# Tuning a nanobody against prephenate dehydrogenase

The target is prephenate dehydrogenase from Gammaproteobacteria.

Target sequence, possibly a single domain: MSATVSKQLVDNISIILKKSLAADATLADLRKNKQASFEAIFKADAGFKCSANTFQPYVEEVANDLIFWQKTSDQQTLIDTVKKIEKLFTVLANFENSATVTH

Starting nanobody, numbered sequentially along the chain: EVKLVESGGGLVQPGGSLRLSCAASGGSISTDQMGWYRQTPGKQRDLVADIFPSGIEIYGDSVKGRFTISRDNTKNTVYLQMNSLKPEDTAVYYCARDTLKRTTTSVDSIDYWGQGTQVTVSS

Folding the sequences together gives this model.
Amino acid sequence: MSATVSKQLVDNISIILKKSLAADATLADLRKNKQASFEAIFKADAGFKCSANTFQPYVEEVANDLIFWQKTSDQQTLIDTVKKIEKLFTVLANFENSATVTH
Amino acid sequence: EVKLVESGGGLVQPGGSLRLSCAASGGSISTDQMGWYRQTPGKQRDLVADIFPSGIEIYGDSVKGRFTISRDNTKNTVYLQMNSLKPEDTAVYYCARDTLKRTTTSVDSIDYWGQGTQVTVSS
Repeated sequence: MSATVSKQLVDNISIILKKSLAADATLADLRKNKQASFEAIFKADAGFKCSANTFQPYVEEVANDLIFWQKTSDQQTLIDTVKKIEKLFTVLANFENSATVTH
Repeated sequence: EVKLVESGGGLVQPGGSLRLSCAASGGSISTDQMGWYRQTPGKQRDLVADIFPSGIEIYGDSVKGRFTISRDNTKNTVYLQMNSLKPEDTAVYYCARDTLKRTTTSVDSIDYWGQGTQVTVSS
């Protein structure tokens, strides 16, 4: 297994964690002002085990998946973890753009 | 319509090099997982390499250190540089595209496949 990939995943999860904290704060303000729904961030077919209307639980799931992969070296777990990271980047970017435009 | 067109396959001596290309049409690949898989007759398609939008690269164990995946989003193209080729690398090589909008299962989640390009490493 690659130590380089492990470091890349840790670094990317750190970035996503920072973005998700900011996004959840913005989302809370938008919901207080009736400018955003309370729907789940991801639909059931996106591959996440959790379902939540904030970003933080999804980041926690990915962090736990990374830990599991680091212990087992299962390649399918690695691929799935990277896919979840990419989906989080995409949704966070779309949210950031949408919040900027609607401002 | 999305299409993936592979090129660059051929016959090469052991120890030689080839560079495969996969030109994508029908939309930008910049947000997609792109990859290369290979298949010999009677076997399942095996992962050769994946590249993700974040720049993370994943390689099959038998090709690590010899193969390099890369992407050029301005040309909508993915490459596979294959060095130190061995007879066991002989296979049909397929370009794969996953838009990352569906389930997380690996091969079954691939949205689009290319036609394949033959690589033959003769001993």

Everything said here about structure and binding comes from computed predictions, not bench measurements.

## CDR2 and the neighbouring CDR3 leucine

What does Y59R do in the nanobody's CDR2, where the tyrosine's backbone hydrogen-bonds to target Q75?

Result: The candidate is predicted to bind worse, so the starting sequence remains the working design. Arginine keeps the backbone bond, leaving the loss unexplained by the contacts.

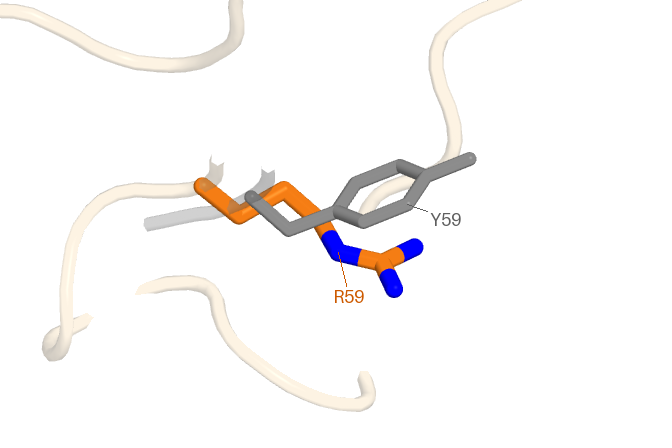
Y59R has no target residue near enough to draw; close-ups show the old side chain in gray, the new in orange and target residues in blue. Here and below, any dashes link polar atoms that lie close in one sampled model; some don't hold up in repeat predictions, and the text doesn't count them.

CDR2's F52 rests against target V82 and E86. How does F52L fare?

Result: It is predicted to be very harmful and is dropped. No reliable binding pose emerges. Leucine is also hydrophobic, so the ring's size and flat shape probably matter.

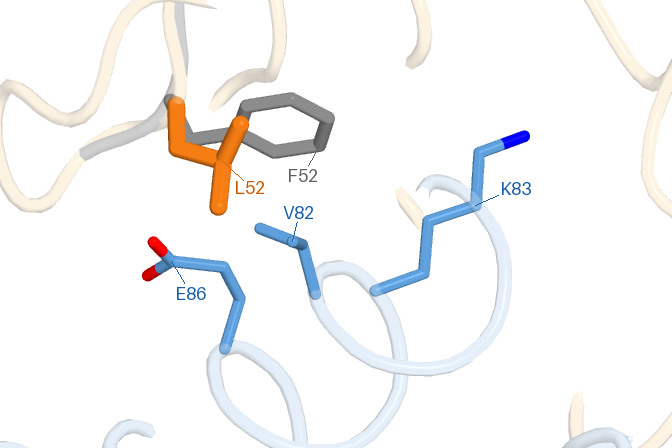
F52L is overlaid on the earlier pose, beside target V82, K83 and E86.

In CDR3, L100 lies against target K83 and E86. What happens with L100G?

Result: Predicted binding is far worse, with no dependable placement on the target, and leucine stays. It likely covers the carbon stretches of those charged side chains, which glycine cannot do.

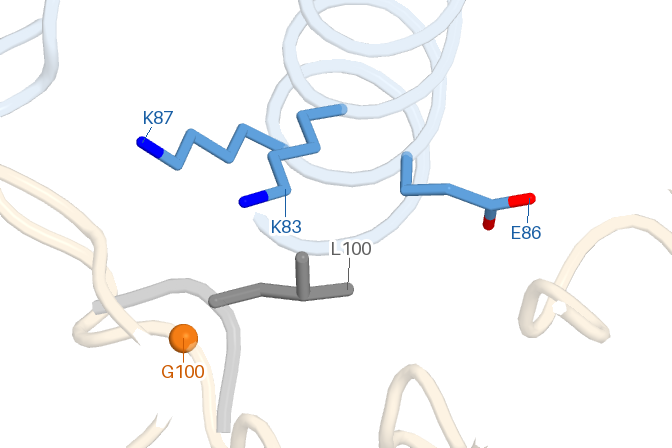
L100G is laid onto the earlier pose, with target K83, E86 and K87.

What about P53N together with L100M? The CDR2 proline touches target E86, while the leucine touches K83 and E86.

Result: The pair is predicted to bind much worse and is discarded. The pose becomes uncertain. Losing proline's rigidity or leucine's branched shape could be responsible, but the effects cannot be separated.

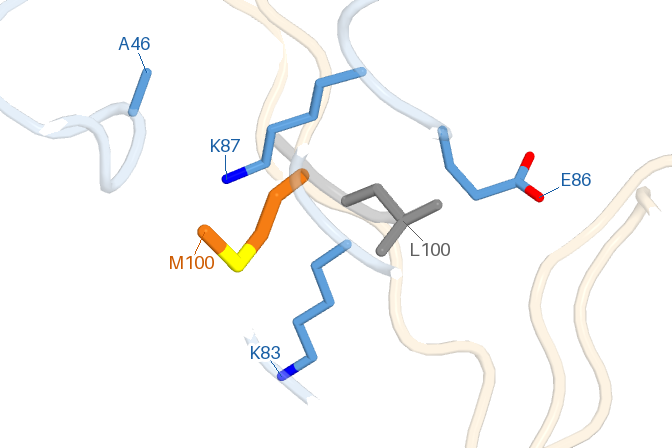
L100M appears with target A46, K83, E86 and K87.

CDR2's S54 hydrogen-bonds to target E86 through both backbone and side chain. What comes of S54D?

Result: This mutation is predicted to be severely harmful, so serine remains. The complex has no trustworthy arrangement, plausibly because aspartate replaces a hydrogen-bond donor with a negative charge beside the negative E86.

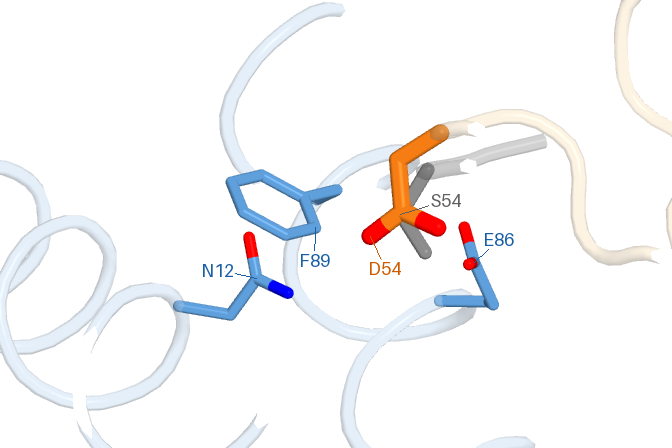
S54D is superimposed on the earlier pose, near target N12, E86 and F89.

How does P53L with L100N compare, again replacing the proline against target E86 and the leucine against K83 and E86?

Result: Far worse binding is predicted, and neither mutation is kept. No clear pose is found. The pair may loosen CDR2 while putting a polar group where CDR3 had hydrophobic contact, though neither change can be blamed alone.

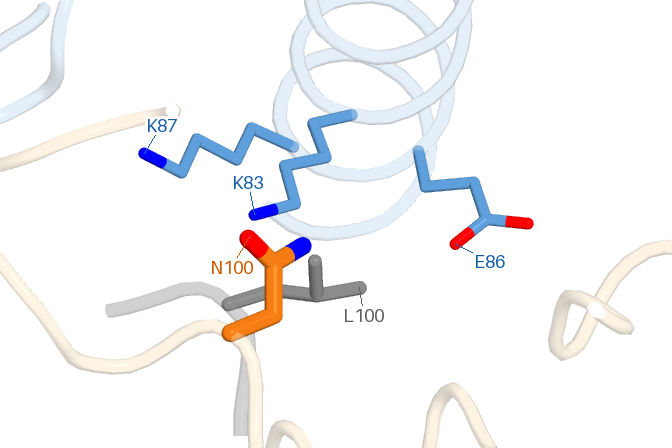
L100N is shown beside target K83, E86 and K87.

## The CDR3 threonines and the surface around target K83

Nanobody T104 leans on target D80. What is the effect of T104A?

Result: The mutation is predicted to be harmless but no improvement, so the working design is unchanged. Alanine makes no consistent target contact, suggesting that the threonine's contact contributes little.

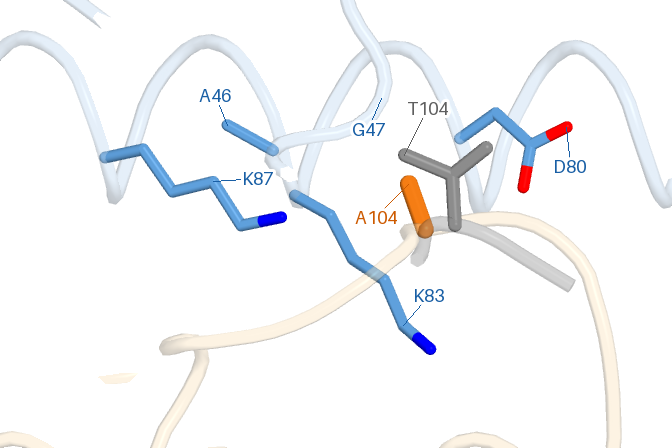
T104A is drawn with target A46, G47, D80, K83 and K87.

What if F52K puts a lysine where the nanobody's aromatic ring meets target V82 and E86?

Result: The candidate is predicted to bind far worse and is set aside. It cannot be placed reliably. Lysine might in principle pair with E86, but this outcome and F52L both suggest that the site needs a broad nonpolar face.

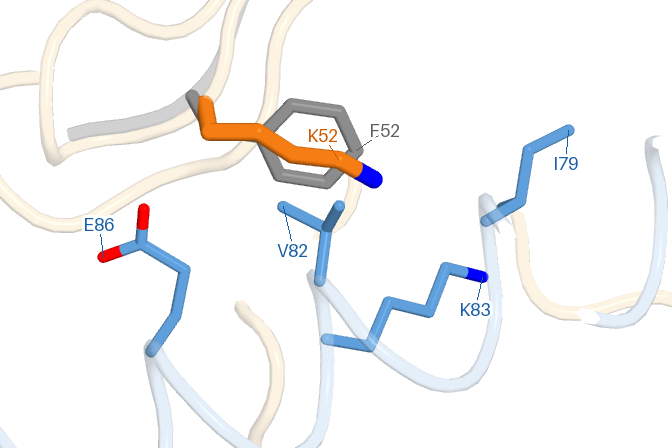
F52K is overlaid on the earlier pose, among target I79, V82, K83 and E86.

CDR3's T103 and target D45 share a hydrogen bond between their backbones. How does T103Y fare?

Result: Predicted binding is about the same, and threonine stays. Tyrosine preserves that bond, touches target A46, G47 and D80, and hydrogen-bonds to D80. The cost of stripping water from polar groups may offset these additions.

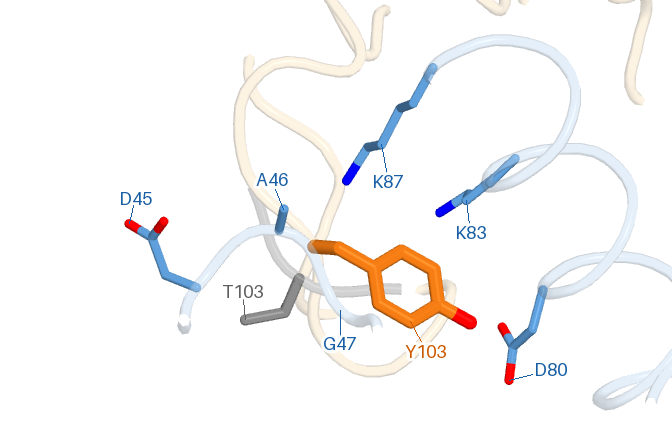
T103Y appears with target D45, A46, G47, D80, K83 and K87.

What happens when Q33R in CDR1 accompanies T105S in CDR3? The glutamine only grazes target K83, and the threonine brushes Q76, D80 and K83.

Result: The pair is predicted to be helpful, and both mutations enter the working design. S105 has no persistent target contact, while R33 sits near target K83, a normally unfavourable meeting of positive charges. Neither explains the gain. Nanobody F52 now also presses against K83, so a shift in seating may contribute, but neither mutation can claim the credit alone.

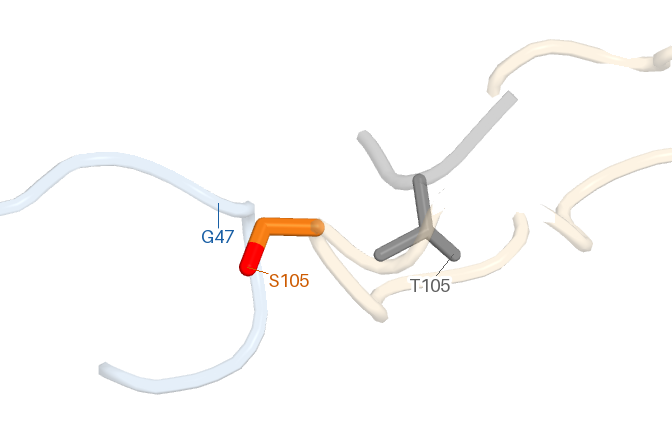
T105S is shown with target G47, the old binder laid onto the new pose.

## Along CDR2 and the far end of CDR3

Nanobody I58 nestles against target L78 and I79, while nanobody V107 just reaches target Q76. What do I58G and V107Q do together?

Result: They are predicted to be very harmful and are not carried forward. No convincing pose remains. Losing isoleucine's hydrophobic contact is the likelier cause, although V107Q is never tested separately.

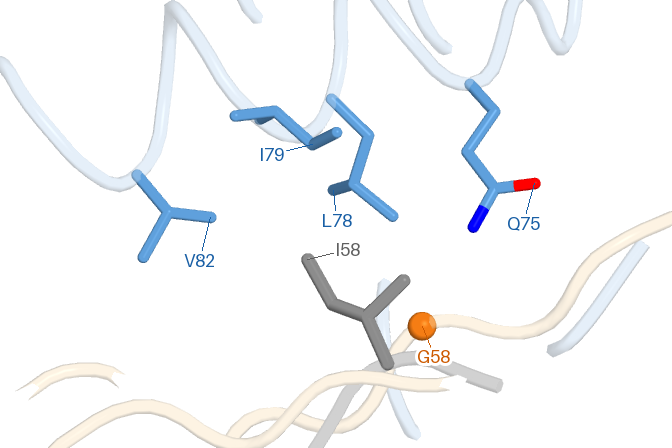
I58G is drawn beside target Q75, L78, I79 and V82.

What does S54T change for the nanobody serine whose backbone and hydroxyl hydrogen-bond to target E86?

Result: The candidate is predicted to bind better and becomes the working design. Threonine retains those bonds and adds close contact with target E86 and F89. Elsewhere, nanobody T103 gains a backbone bond to the backbone of target G47. Unlike aspartate, threonine preserves the neutral hydroxyl, and its extra methyl probably fills spare space.

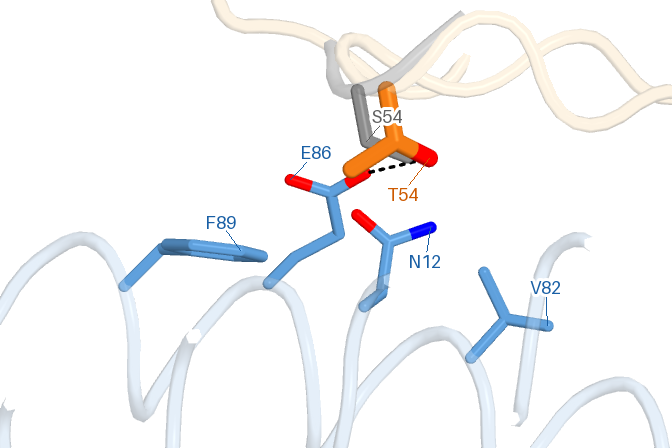
S54T appears with target N12, V82, E86 and F89.

CDR2's I56 sits against target Q8 and V82, and CDR3's S109 hydrogen-bonds to target K83. What follows from I56S with S109H?

Result: Binding is predicted to be much worse, so both are dropped. The nanobody's placement is unresolved. Serine may give up hydrophobic contact, histidine may crowd K83, or both.

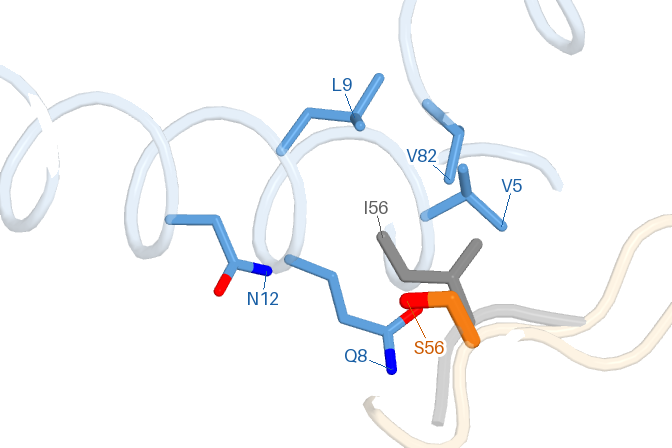
I56S is laid onto the earlier pose, near target V5, Q8, L9, N12 and V82.

And S109T alone, at the same nanobody serine that bonds to target K83?

Result: This mutation is predicted to be harmless, with no real gain, and serine is retained. Threonine only skims K83, but nanobody D108 forms a salt bridge to that lysine, perhaps compensating for the lost hydrogen bond.

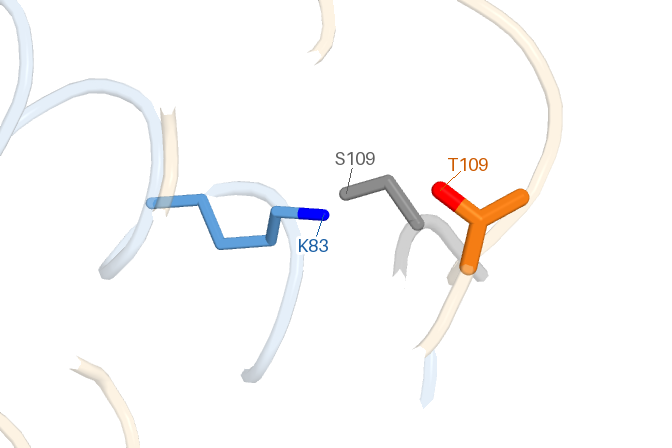
S109T is shown next to target K83.

In the working design, I58 contacts target Q75, L78 and I79. How does I58M fare?

Result: Far worse binding is predicted, and isoleucine stays. The candidate has no reliable pose. Because methionine is also nonpolar, this patch seems to need isoleucine's compact, branched shape, a reading that also fits the candidate containing I58G.

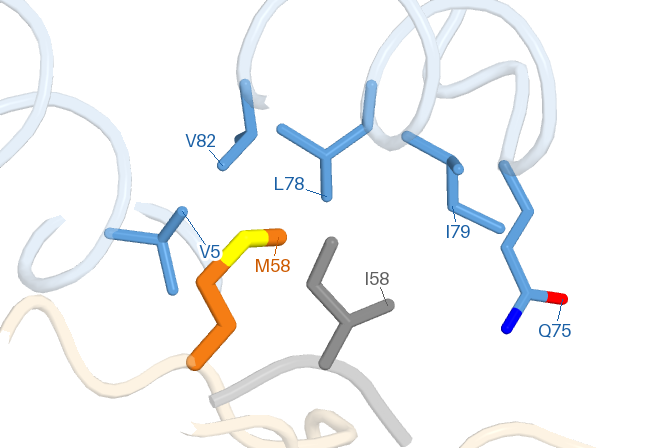
I58M is drawn with target V5, Q75, L78, I79 and V82.

## CDR3 against the target's D45 to F48 segment

Nanobody T103 now touches target D45, hydrogen-bonds to its backbone and side chain, and shares a backbone bond with target G47. What does T103Y do in this setting?

Result: Predicted binding again changes little, and the mutation is not adopted. Tyrosine lies against target A46 and G47 without the threonine's hydrogen bonds, apparently an even trade.

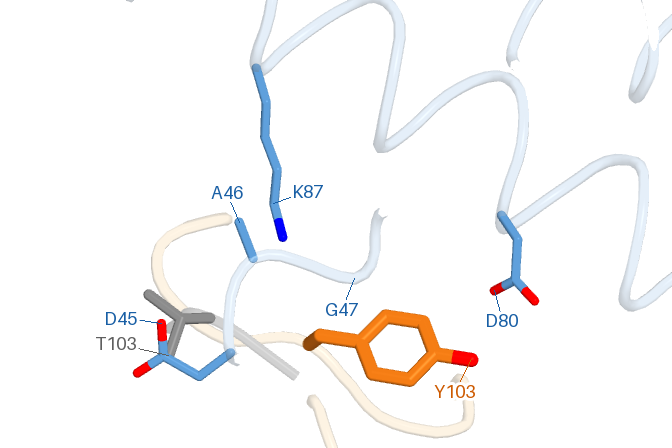
T103Y appears beside target D45, A46, G47, D80 and K87.

What about T103V, which swaps hydroxyl for methyl on that same threonine, bonded to target D45 and G47?

Result: The mutation is predicted to be helpful and joins the working design. Valine's backbone bonds to that of target A46, and the residue tucks against G47, F48, K83, K84 and K87. Neighbours gain backbone hydrogen bonds too: nanobody R102 and T104 to target K83, and nanobody S105 to target Q76. A small nonpolar side chain probably settles where polar threonine and bulky tyrosine fit less well, reseating the loop.

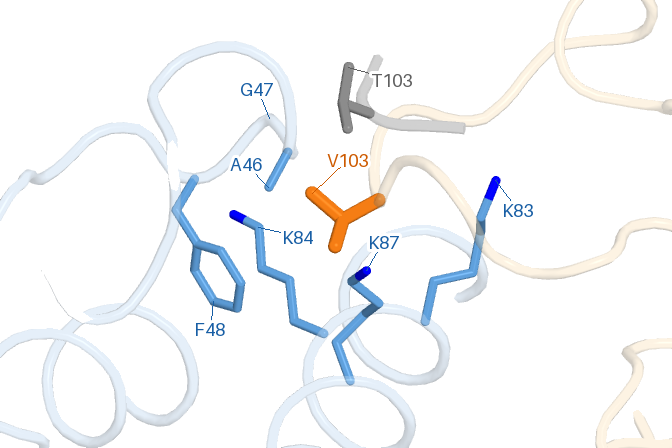
T103V is shown with target A46, G47, F48, K83, K84 and K87, the old binder laid onto the new pose.

## The interface as a whole

The best design carries Q33R, S54T, T103V and T105S. It is predicted to bind far better than the starting nanobody, and its interface is modelled with confidence.

Final sequence: EVKLVESGGGLVQPGGSLRLSCAASGGSISTDRMGWYRQTPGKQRDLVADIFPTGIEIYGDSVKGRFTISRDNTKNTVYLQMNSLKPEDTAVYYCARDTLKRVTSSVDSIDYWGQGTQVTVSS

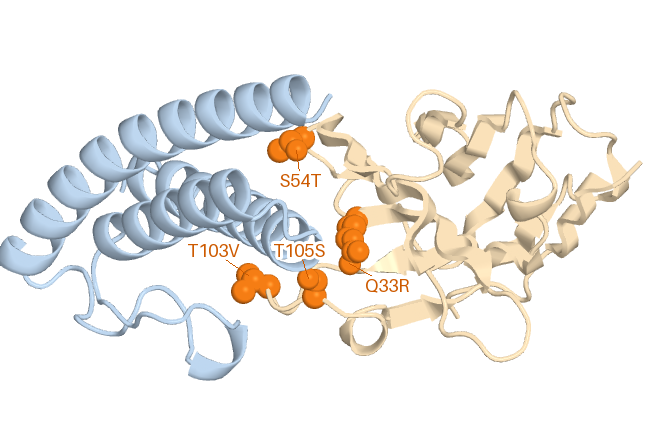
The final complex has the target in pale blue and the nanobody in pale orange, with side chains that differ from the start as orange spheres.

The predictions favor a binder that closely fits the target helix running through Q75 to F89. In CDR2, that means an aromatic F52 against target V82, K83 and E86, and a branched I58 against target L78 and I79. Binder position 54 does best with a neutral hydroxyl for target E86, and threonine also reaches F89. Y59 is preferred to arginine for unclear reasons. The binder's P53 and I56 look worth keeping, though each is changed only alongside another mutation.

In CDR3, the predictions favor leucine at 100, covering target K83 and E86, and a small hydrophobic residue at 103, between the target's G47 and F48 and its nearby lysines. Target K83 also receives a salt bridge from binder D98 and a hydrogen bond from binder S109. Binder positions 104 and 109 tolerate alanine and threonine, respectively. The binder's R33 and S105 are supported only as a pair, although S105 ends up hydrogen-bonded to target Q76 and D80.

The predictions argue against a negative charge facing target E86, against stripping hydrophobic contact residues down to glycine, and against treating nonpolar side chains as interchangeable at binder positions 52 and 58.